The target is the cell division protein ZapA from an unclassified Bdellovibrionales bacterium.

Target sequence: MLEAAKHVHNVQVAGLSLKLRSSHNAQTVSELIKIVDEKVKDVMGANRTVSFQNALLLAALNIAEELFLLKKTATTEFDKIEERTRIILDQIEDVSATTN

Starting nanobody, numbered sequentially along the chain: QVQLVESGGRLVQTGGSLRLSCAASGDTFSLYDMGWFRQAPGKEREFVAAINWDGSSTYYADSVAGRFTISRDNAKNTVALQMNSLKPEDTAIYYCAAEGRITDADDQDYWGQGTQVTVSS

Backbone model:
């Protein structure tokens, strides 16, 4: 069993009691739960008639959207850094070659 | 559900090397932490090695550290155990195991059926 590398956590997630197994420590698990709880609370606050199942699905989609946008932003910043590096390298080469 | 099939177990001489492979199917492989365990006749199953879902952390039992290397290929849905400097004490059935990254504590791990490794003098 992988249990020797895993911890058991008795937690509440979105008001539901769960007994989880994870290699994360209790602090990390608590931070993950906090994110989920806040998204579920936001969805249910915005739509008082939403079912709990649908609130969970919408919370998951909101988390997925934030992840998607974070990845997109990170990719854009890496692309900008790469282009600036290429421009700088081209400028160094031009200075080196201007003796002709 | 994930299904696991080990392969590569065979007879090798002391000091030899062997590579075990475990093929996973039936679910998204990157959802799982993977491990290798072994069981010799008359002994309890023991931990050998583990690798987390993205391959960034590996763990080894003291008895195999420095000799065995666990790796995974998420594009091919495989986990491997490279075993070097084999000893007769390494003789066992080797099992591949999978566990979700965050699971219900009552959920069972997934296990393969095992592959026999025999190390002769």
């Amino acid at each position: 069993m992988l249990e020797a590398a895993k911890h058991v956590h008795n937690v509440q997630v979105a008001g539901l009691s769960l007994k989880l197994r994870s290699s994360h420590n209790a602090q990390t698990v608590s931070e993950l739960i906090k994110i989920v709880d806040e998204k579920v609370k936001d969805v249910m606050g915005a739509n008082r008639t939403v079912s709990f199942q649908n609130a969970l699905l919408l919370a998951a989609l909101n988390i997925a959207e934030e992840l998607f946008l974070l990845k997109k932003t990170a990719t854009t910043e890496f692309d900008k850094i790469e282009e600036r590096t290429r421009i700088i390298l081209d400028q160094i080469e031009d200075v080196s070659a201007t003796t002709n | 559900q994930v299904q696991l099939v080990e392969s590569g177990g065979r007879l090798v001489q002391t000091g030899g090397s062997l590579r075990l492979s475990c093929a996973a199917s039936g679910d998204t492989f990157s959802l799982y932490d993977m491990g290798w365990f072994r069981q010799a006749p008359g002994k309890e199953r023991e931990f050998v090695a583990a690798i987390n879902w993205d391959g960034s952390s590996t763990y080894y039992a003291d008895s195999v550290a420095g000799r065995f290397t666990i790796s995974r290929d998420n594009a091919k849905n495989t986990v491997a155990l490279q075993m070097n400097s084999l000893k007769p004490e390494d003789t066992a059935i080797y099992y591949c195991a999978a566990e979700g990254r965050i699971t219900d504590a009552d959920d069972q791990d997934y296990w393969g059926q095992g592959t026999q490794v025999t190390v002769s003098s």

All structures and outcomes here are computed predictions, not measurements.

## Candidate 1: A50L, E99H, D107H

Binder A50 in CDR2 grazes target L2. In CDR3, E99 packs against target L2, K6 and R21 and forms a salt bridge with R21, while D107 hydrogen-bonds to R21 through backbone. Together the substitutions are expected to reduce affinity, so the starting nanobody remains the working design. No reliable pose emerges. Removing two acids near basic target residues may be the cause.

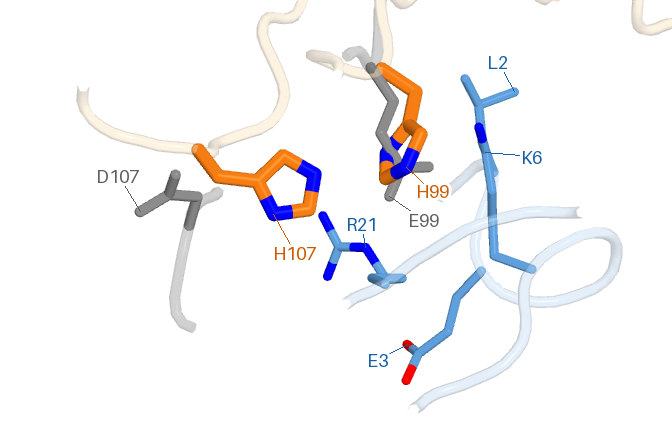
E99H and D107H overlaid on the earlier pose, with old side chains gray, new ones orange and target L2, E3, K6 and R21 blue. Here and below, any dashes link polar atoms that lie close in one sampled model; only those that persist from model to model count as bonds in the text.

## Candidate 2: Y59W

Binder Y59 in CDR2 has no stable target contact. Its replacement is predicted to be harmless but no improvement, and is not kept. Tryptophan also finds no lasting partner, and binder I102 loses contact with target L20.

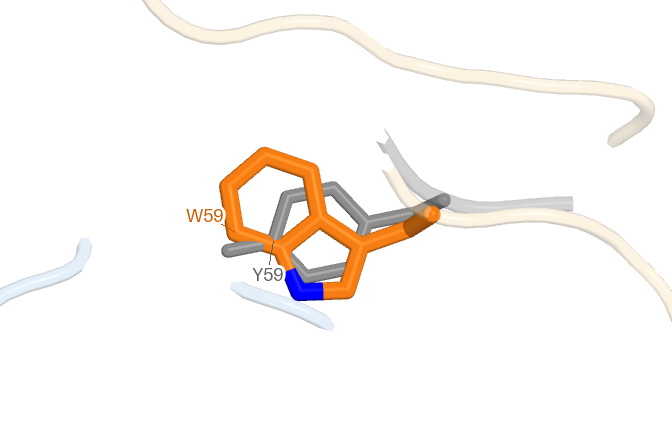
Y59W, with no target residue near enough to draw.

## Candidate 3: G35I

Binder G35 in CDR1 just brushes target L2. Predicted affinity is about the same, and glycine stays. Isoleucine only skims target K6. Binder Y59 gains packing on target A4, perhaps offsetting the packing lost by binder F37 and E99.

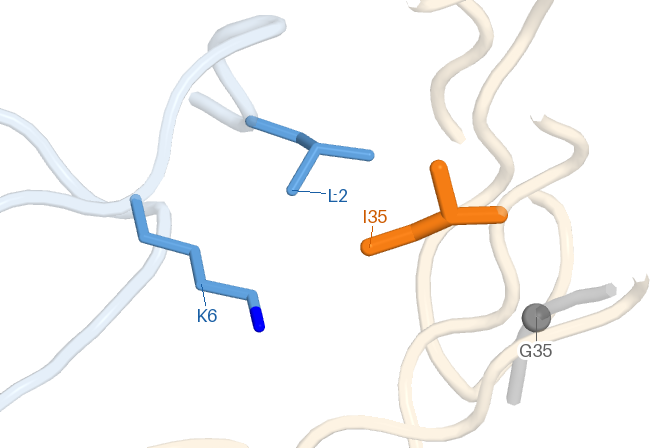
G35I beside target L2 and K6.

## Candidate 4: Y59W, I102L, A105Y

Binder Y59 has no regular partner. In CDR3, I102 packs against target L20, S22 and H24, while A105 rests on target K19 and makes backbone hydrogen bonds with K19 and R21. This candidate is predicted to bind more tightly and becomes the working design.

W59 now reaches target A5, and L102 retains L20 and S22. Y105 keeps the backbone bonds and spreads across target V8, K19 and R21, plausibly burying more of this strand surface. Binder D33 and R101 also gain hydrogen bonds to target S23, and binder W53 meets target H24. No single substitution can be credited, though Y59W alone made no predicted difference.

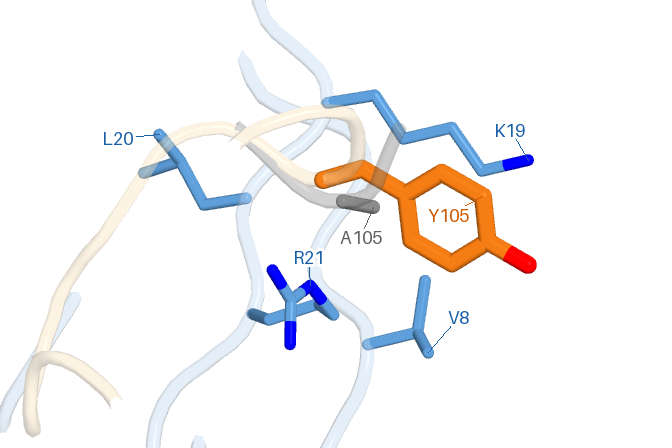
A105Y with target V8, K19, L20 and R21.

## Candidate 5: R101Q

Binder R101 in CDR3 makes backbone hydrogen bonds with target S22 and S23. With glutamine the nanobody is less likely to bind, by the model, so arginine stays. The pose becomes uncertain. Glutamine could make the same backbone bonds, so these contacts do not explain the loss.

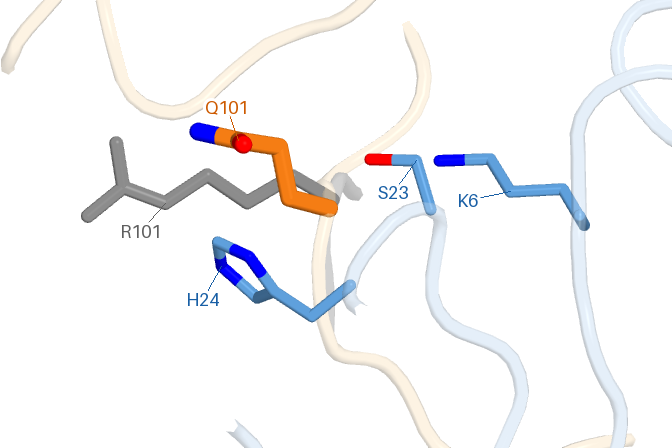
R101Q near target K6, S23 and H24.

## Candidate 6: D107L

Binder D107 has a backbone hydrogen bond with target R21. Leucine is predicted to be very harmful and is dropped. The model finds no dependable pose. Aspartate may help shape CDR3 or complement the arginine's charge in a way leucine cannot.

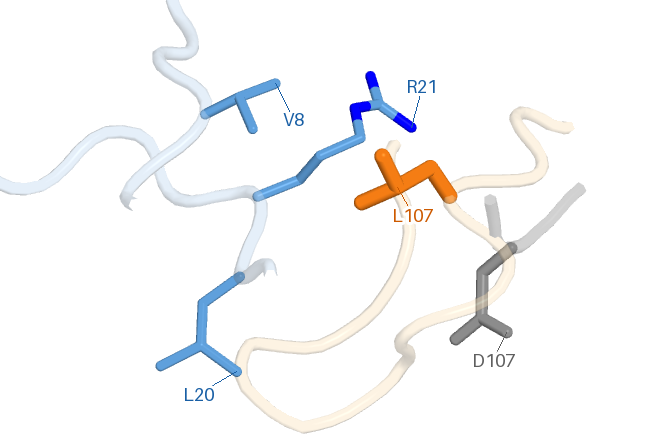
D107L with target V8, L20 and R21.

## Candidate 7: L102S

Binder L102 lies against target L20 and S22. The substitution is expected to reduce affinity sharply and is not kept. No pose is convincing, perhaps because a small, polar serine cannot cover the hydrophobic surface around L20.

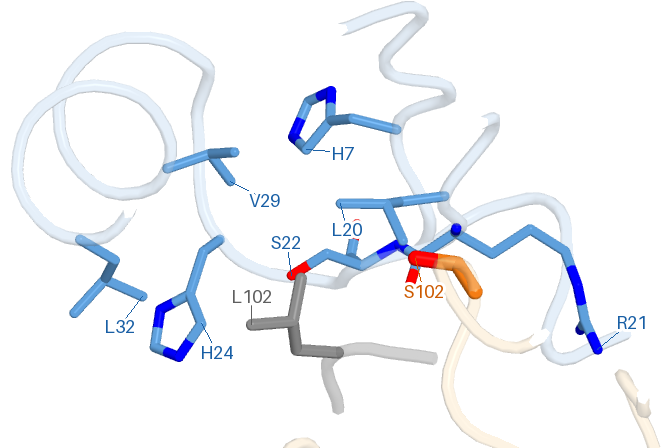
L102S overlaid on the earlier pose, among target H7, L20, R21, S22, H24, V29 and L32.

## Candidate 8: L102F

Phenylalanine replaces the same binder leucine, which touches target L20 and S22. The candidate is predicted to bind much more weakly, and leucine stays. Again the pose is unsettled. Hydrophobicity alone seems insufficient, and a rigid ring may fit poorly where leucine and isoleucine are accommodated.

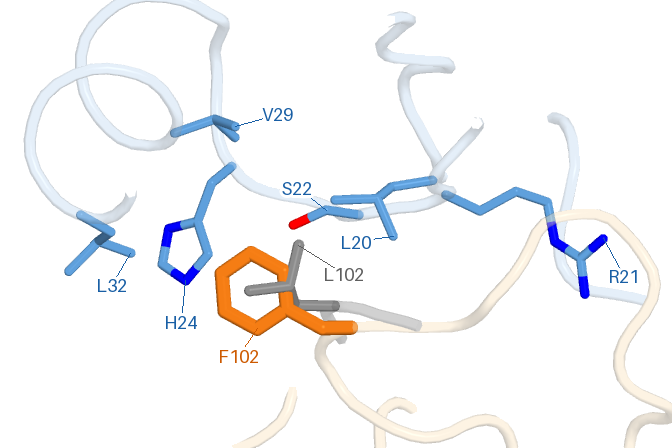
L102F among target L20, R21, S22, H24, V29 and L32.

## Candidate 9: R101Y, L102V, D107N

Binder R101 hydrogen-bonds with target S22 and S23, L102 packs against L20 and S22, and D107 bonds with R21. By the model, the combination is far less likely to bind, and it is discarded. It yields no trustworthy pose. A shorter side chain at 102 and a lost charge at 107 could both contribute, but their effects cannot be separated from that of R101Y.

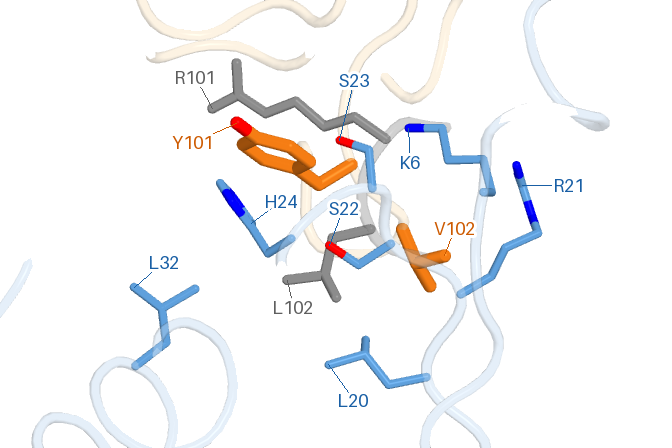
L102V and R101Y near target K6, L20, R21, S22, S23, H24 and L32.

## Candidate 10: D104M

Binder D104 in CDR3 makes only glancing contact with target K19, L20 and R21. Methionine is expected to enhance affinity and joins the working design. It packs against target L18, probably because a long, flexible, nonpolar side chain suits that leucine better than a short, charged one.

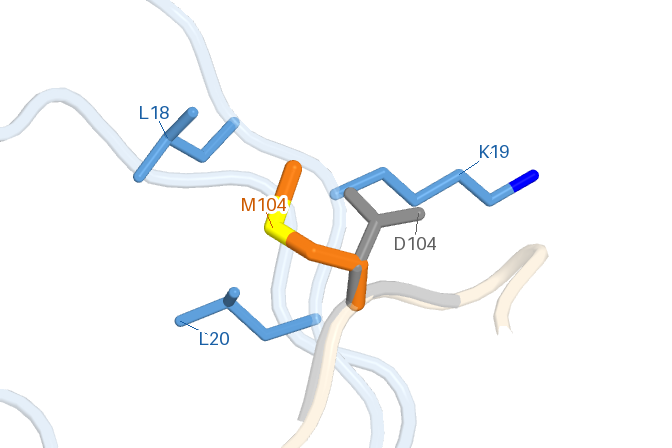
D104M beside target L18, K19 and L20.

## Candidate 11: R101Y

This time binder R101, with its backbone bonds to target S22 and S23, changes alone. Tyrosine is predicted to be strongly harmful and is rejected. There is no reliable pose to show why, but this substitution could by itself account for candidate 9.

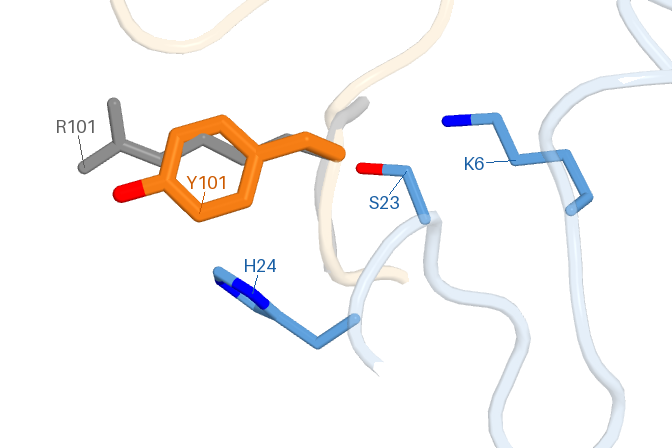
R101Y near target K6, S23 and H24.

## Candidate 12: E99D, R101S

Binder E99 packs against target L2, K6 and R21, with a salt bridge to R21, and R101 bonds with target S22 and S23. The pair is predicted to be helpful, and both substitutions carry forward.

D99 forms salt bridges with both K6 and R21 and touches target M1, while S101 preserves the backbone bonds. Binder M104 gains a backbone bond with R21, although binder D109 loses its salt bridge there and F37 and Y105 lose some packing. The shorter acid may sit better between the two positive charges, but neither substitution is tested alone. Arginine is evidently dispensable at 101 in this setting.

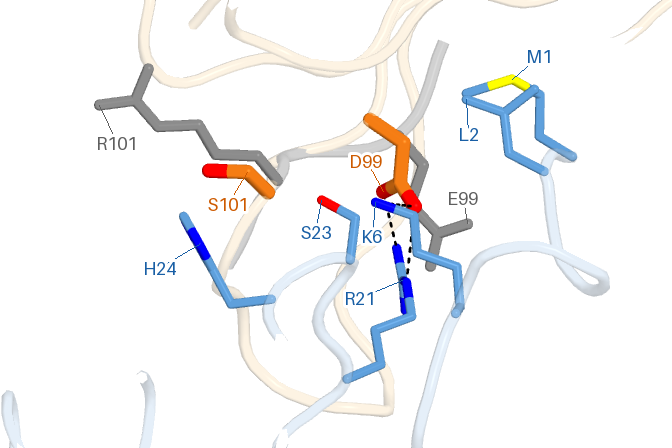
E99D and R101S with target M1, L2, K6, R21, S23 and H24.

## Candidate 13: A50Y, A97N

Binder A50 now packs against target L2, and A97 in CDR3 against target M1. The model rates this candidate more likely to bind, making it the working design. Y50 spans target L2, A5 and K6, whereas N97 has no lasting contact. Binder F37 leaves M1, and M104 loses its bond with R21. The ring's wider coverage is a plausible source of the gain, though it is not isolated.

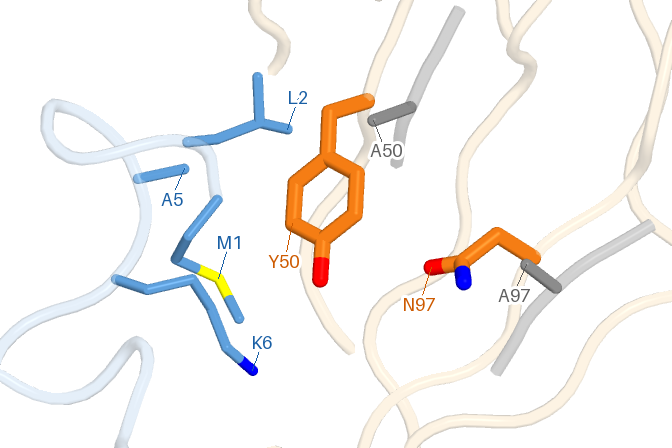
A50Y and A97N beside target M1, L2, A5 and K6.

## Candidate 14: Y50D, T103W

Binder Y50 covers target L2, A5 and K6. T103 in CDR3 packs against target R21 and pairs with its backbone. A large drop in affinity is predicted, and neither substitution is kept. No credible pose remains. Aspartate may suit the largely nonpolar patch poorly, or tryptophan may crowd the backbone pairing.

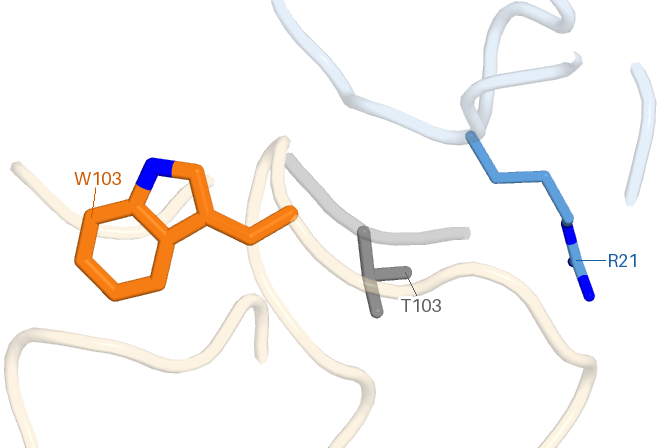
T103W beside target R21.

## Candidate 15: W59L

Binder W59 rests on target A4 and A5. Predicted affinity is essentially unchanged, and the working design keeps tryptophan. Leucine touches target M1 instead, and binder Y50 loses contact with target K6. Position 59 appears tolerant.

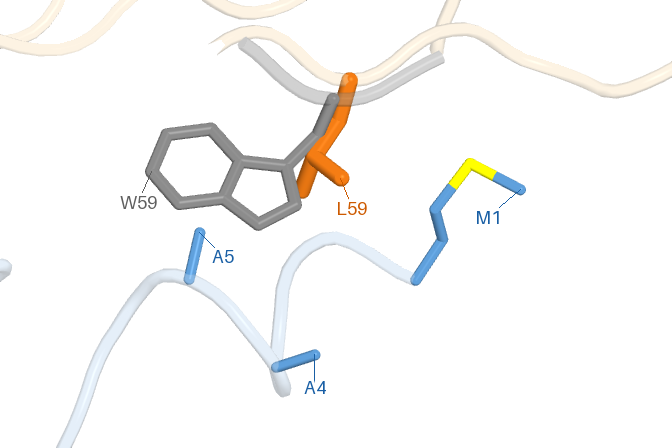
W59L with target M1, A4 and A5.

## Candidate 16: D99W, T103N

Binder D99 forms salt bridges with target K6 and R21, and T103 packs against R21 and pairs with its backbone. This candidate is predicted to bind far more weakly and is set aside.

W99 touches both basic residues but cannot form salt bridges. N103 keeps the backbone bond and loses the packing. Binder G100 also loses its hydrogen bond with target K6, amid other shifts in packing. Lost charge pairing is a likely cause, although T103N may contribute.

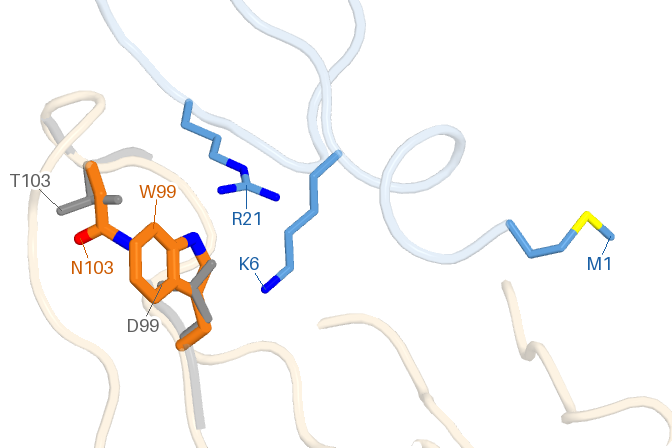
D99W and T103N near target M1, K6 and R21.

## What the target wants

The best design is candidate 13, carrying A50Y, Y59W, A97N, E99D, R101S, I102L, D104M and A105Y. It is predicted to bind much more tightly than the starting nanobody, with moderate confidence in the modelled interface.

Final sequence: QVQLVESGGRLVQTGGSLRLSCAASGDTFSLYDMGWFRQAPGKEREFVAYINWDGSSTWYADSVAGRFTISRDNAKNTVALQMNSLKPEDTAIYYCNADGSLTMYDDQDYWGQGTQVTVSS

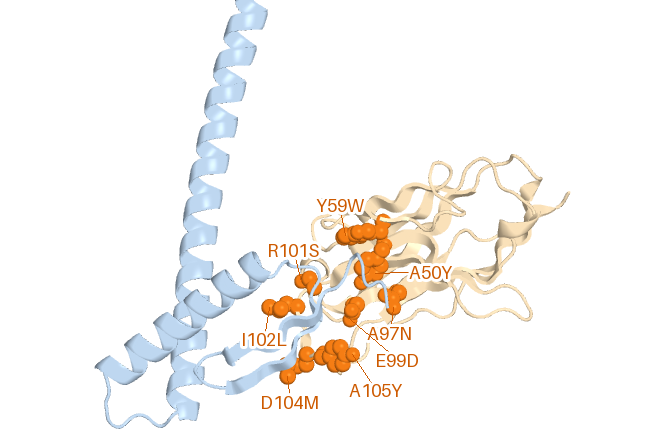
The final complex, with the target pale blue, the binder pale orange and the changed side chains as orange spheres.

The predictions favor a CDR3 that runs along target K19 to S23, held by backbone hydrogen bonds from binder positions 101, 103, 105 and 107. They also favor acids near the target's positive charges: binder D99 bridges target K6 and R21, D33 pairs with K6, and D107 is best retained.

For packing, the model prefers binder leucine at 102 against target L20 and methionine at 104 against L18. Tyrosines at 105, over target V8 and K19, and at 50, over L2, A5 and K6, belong to favored combinations. Serine or arginine suits binder 101, threonine is the safest choice at 103, and 35 and 59 appear forgiving.

The predictions argue against serine or phenylalanine at 102, glutamine or tyrosine at 101, and leucine at 107. Removing the acid at 99, placing one at 50 or replacing T103 also looks risky, though that evidence comes only from combined substitutions.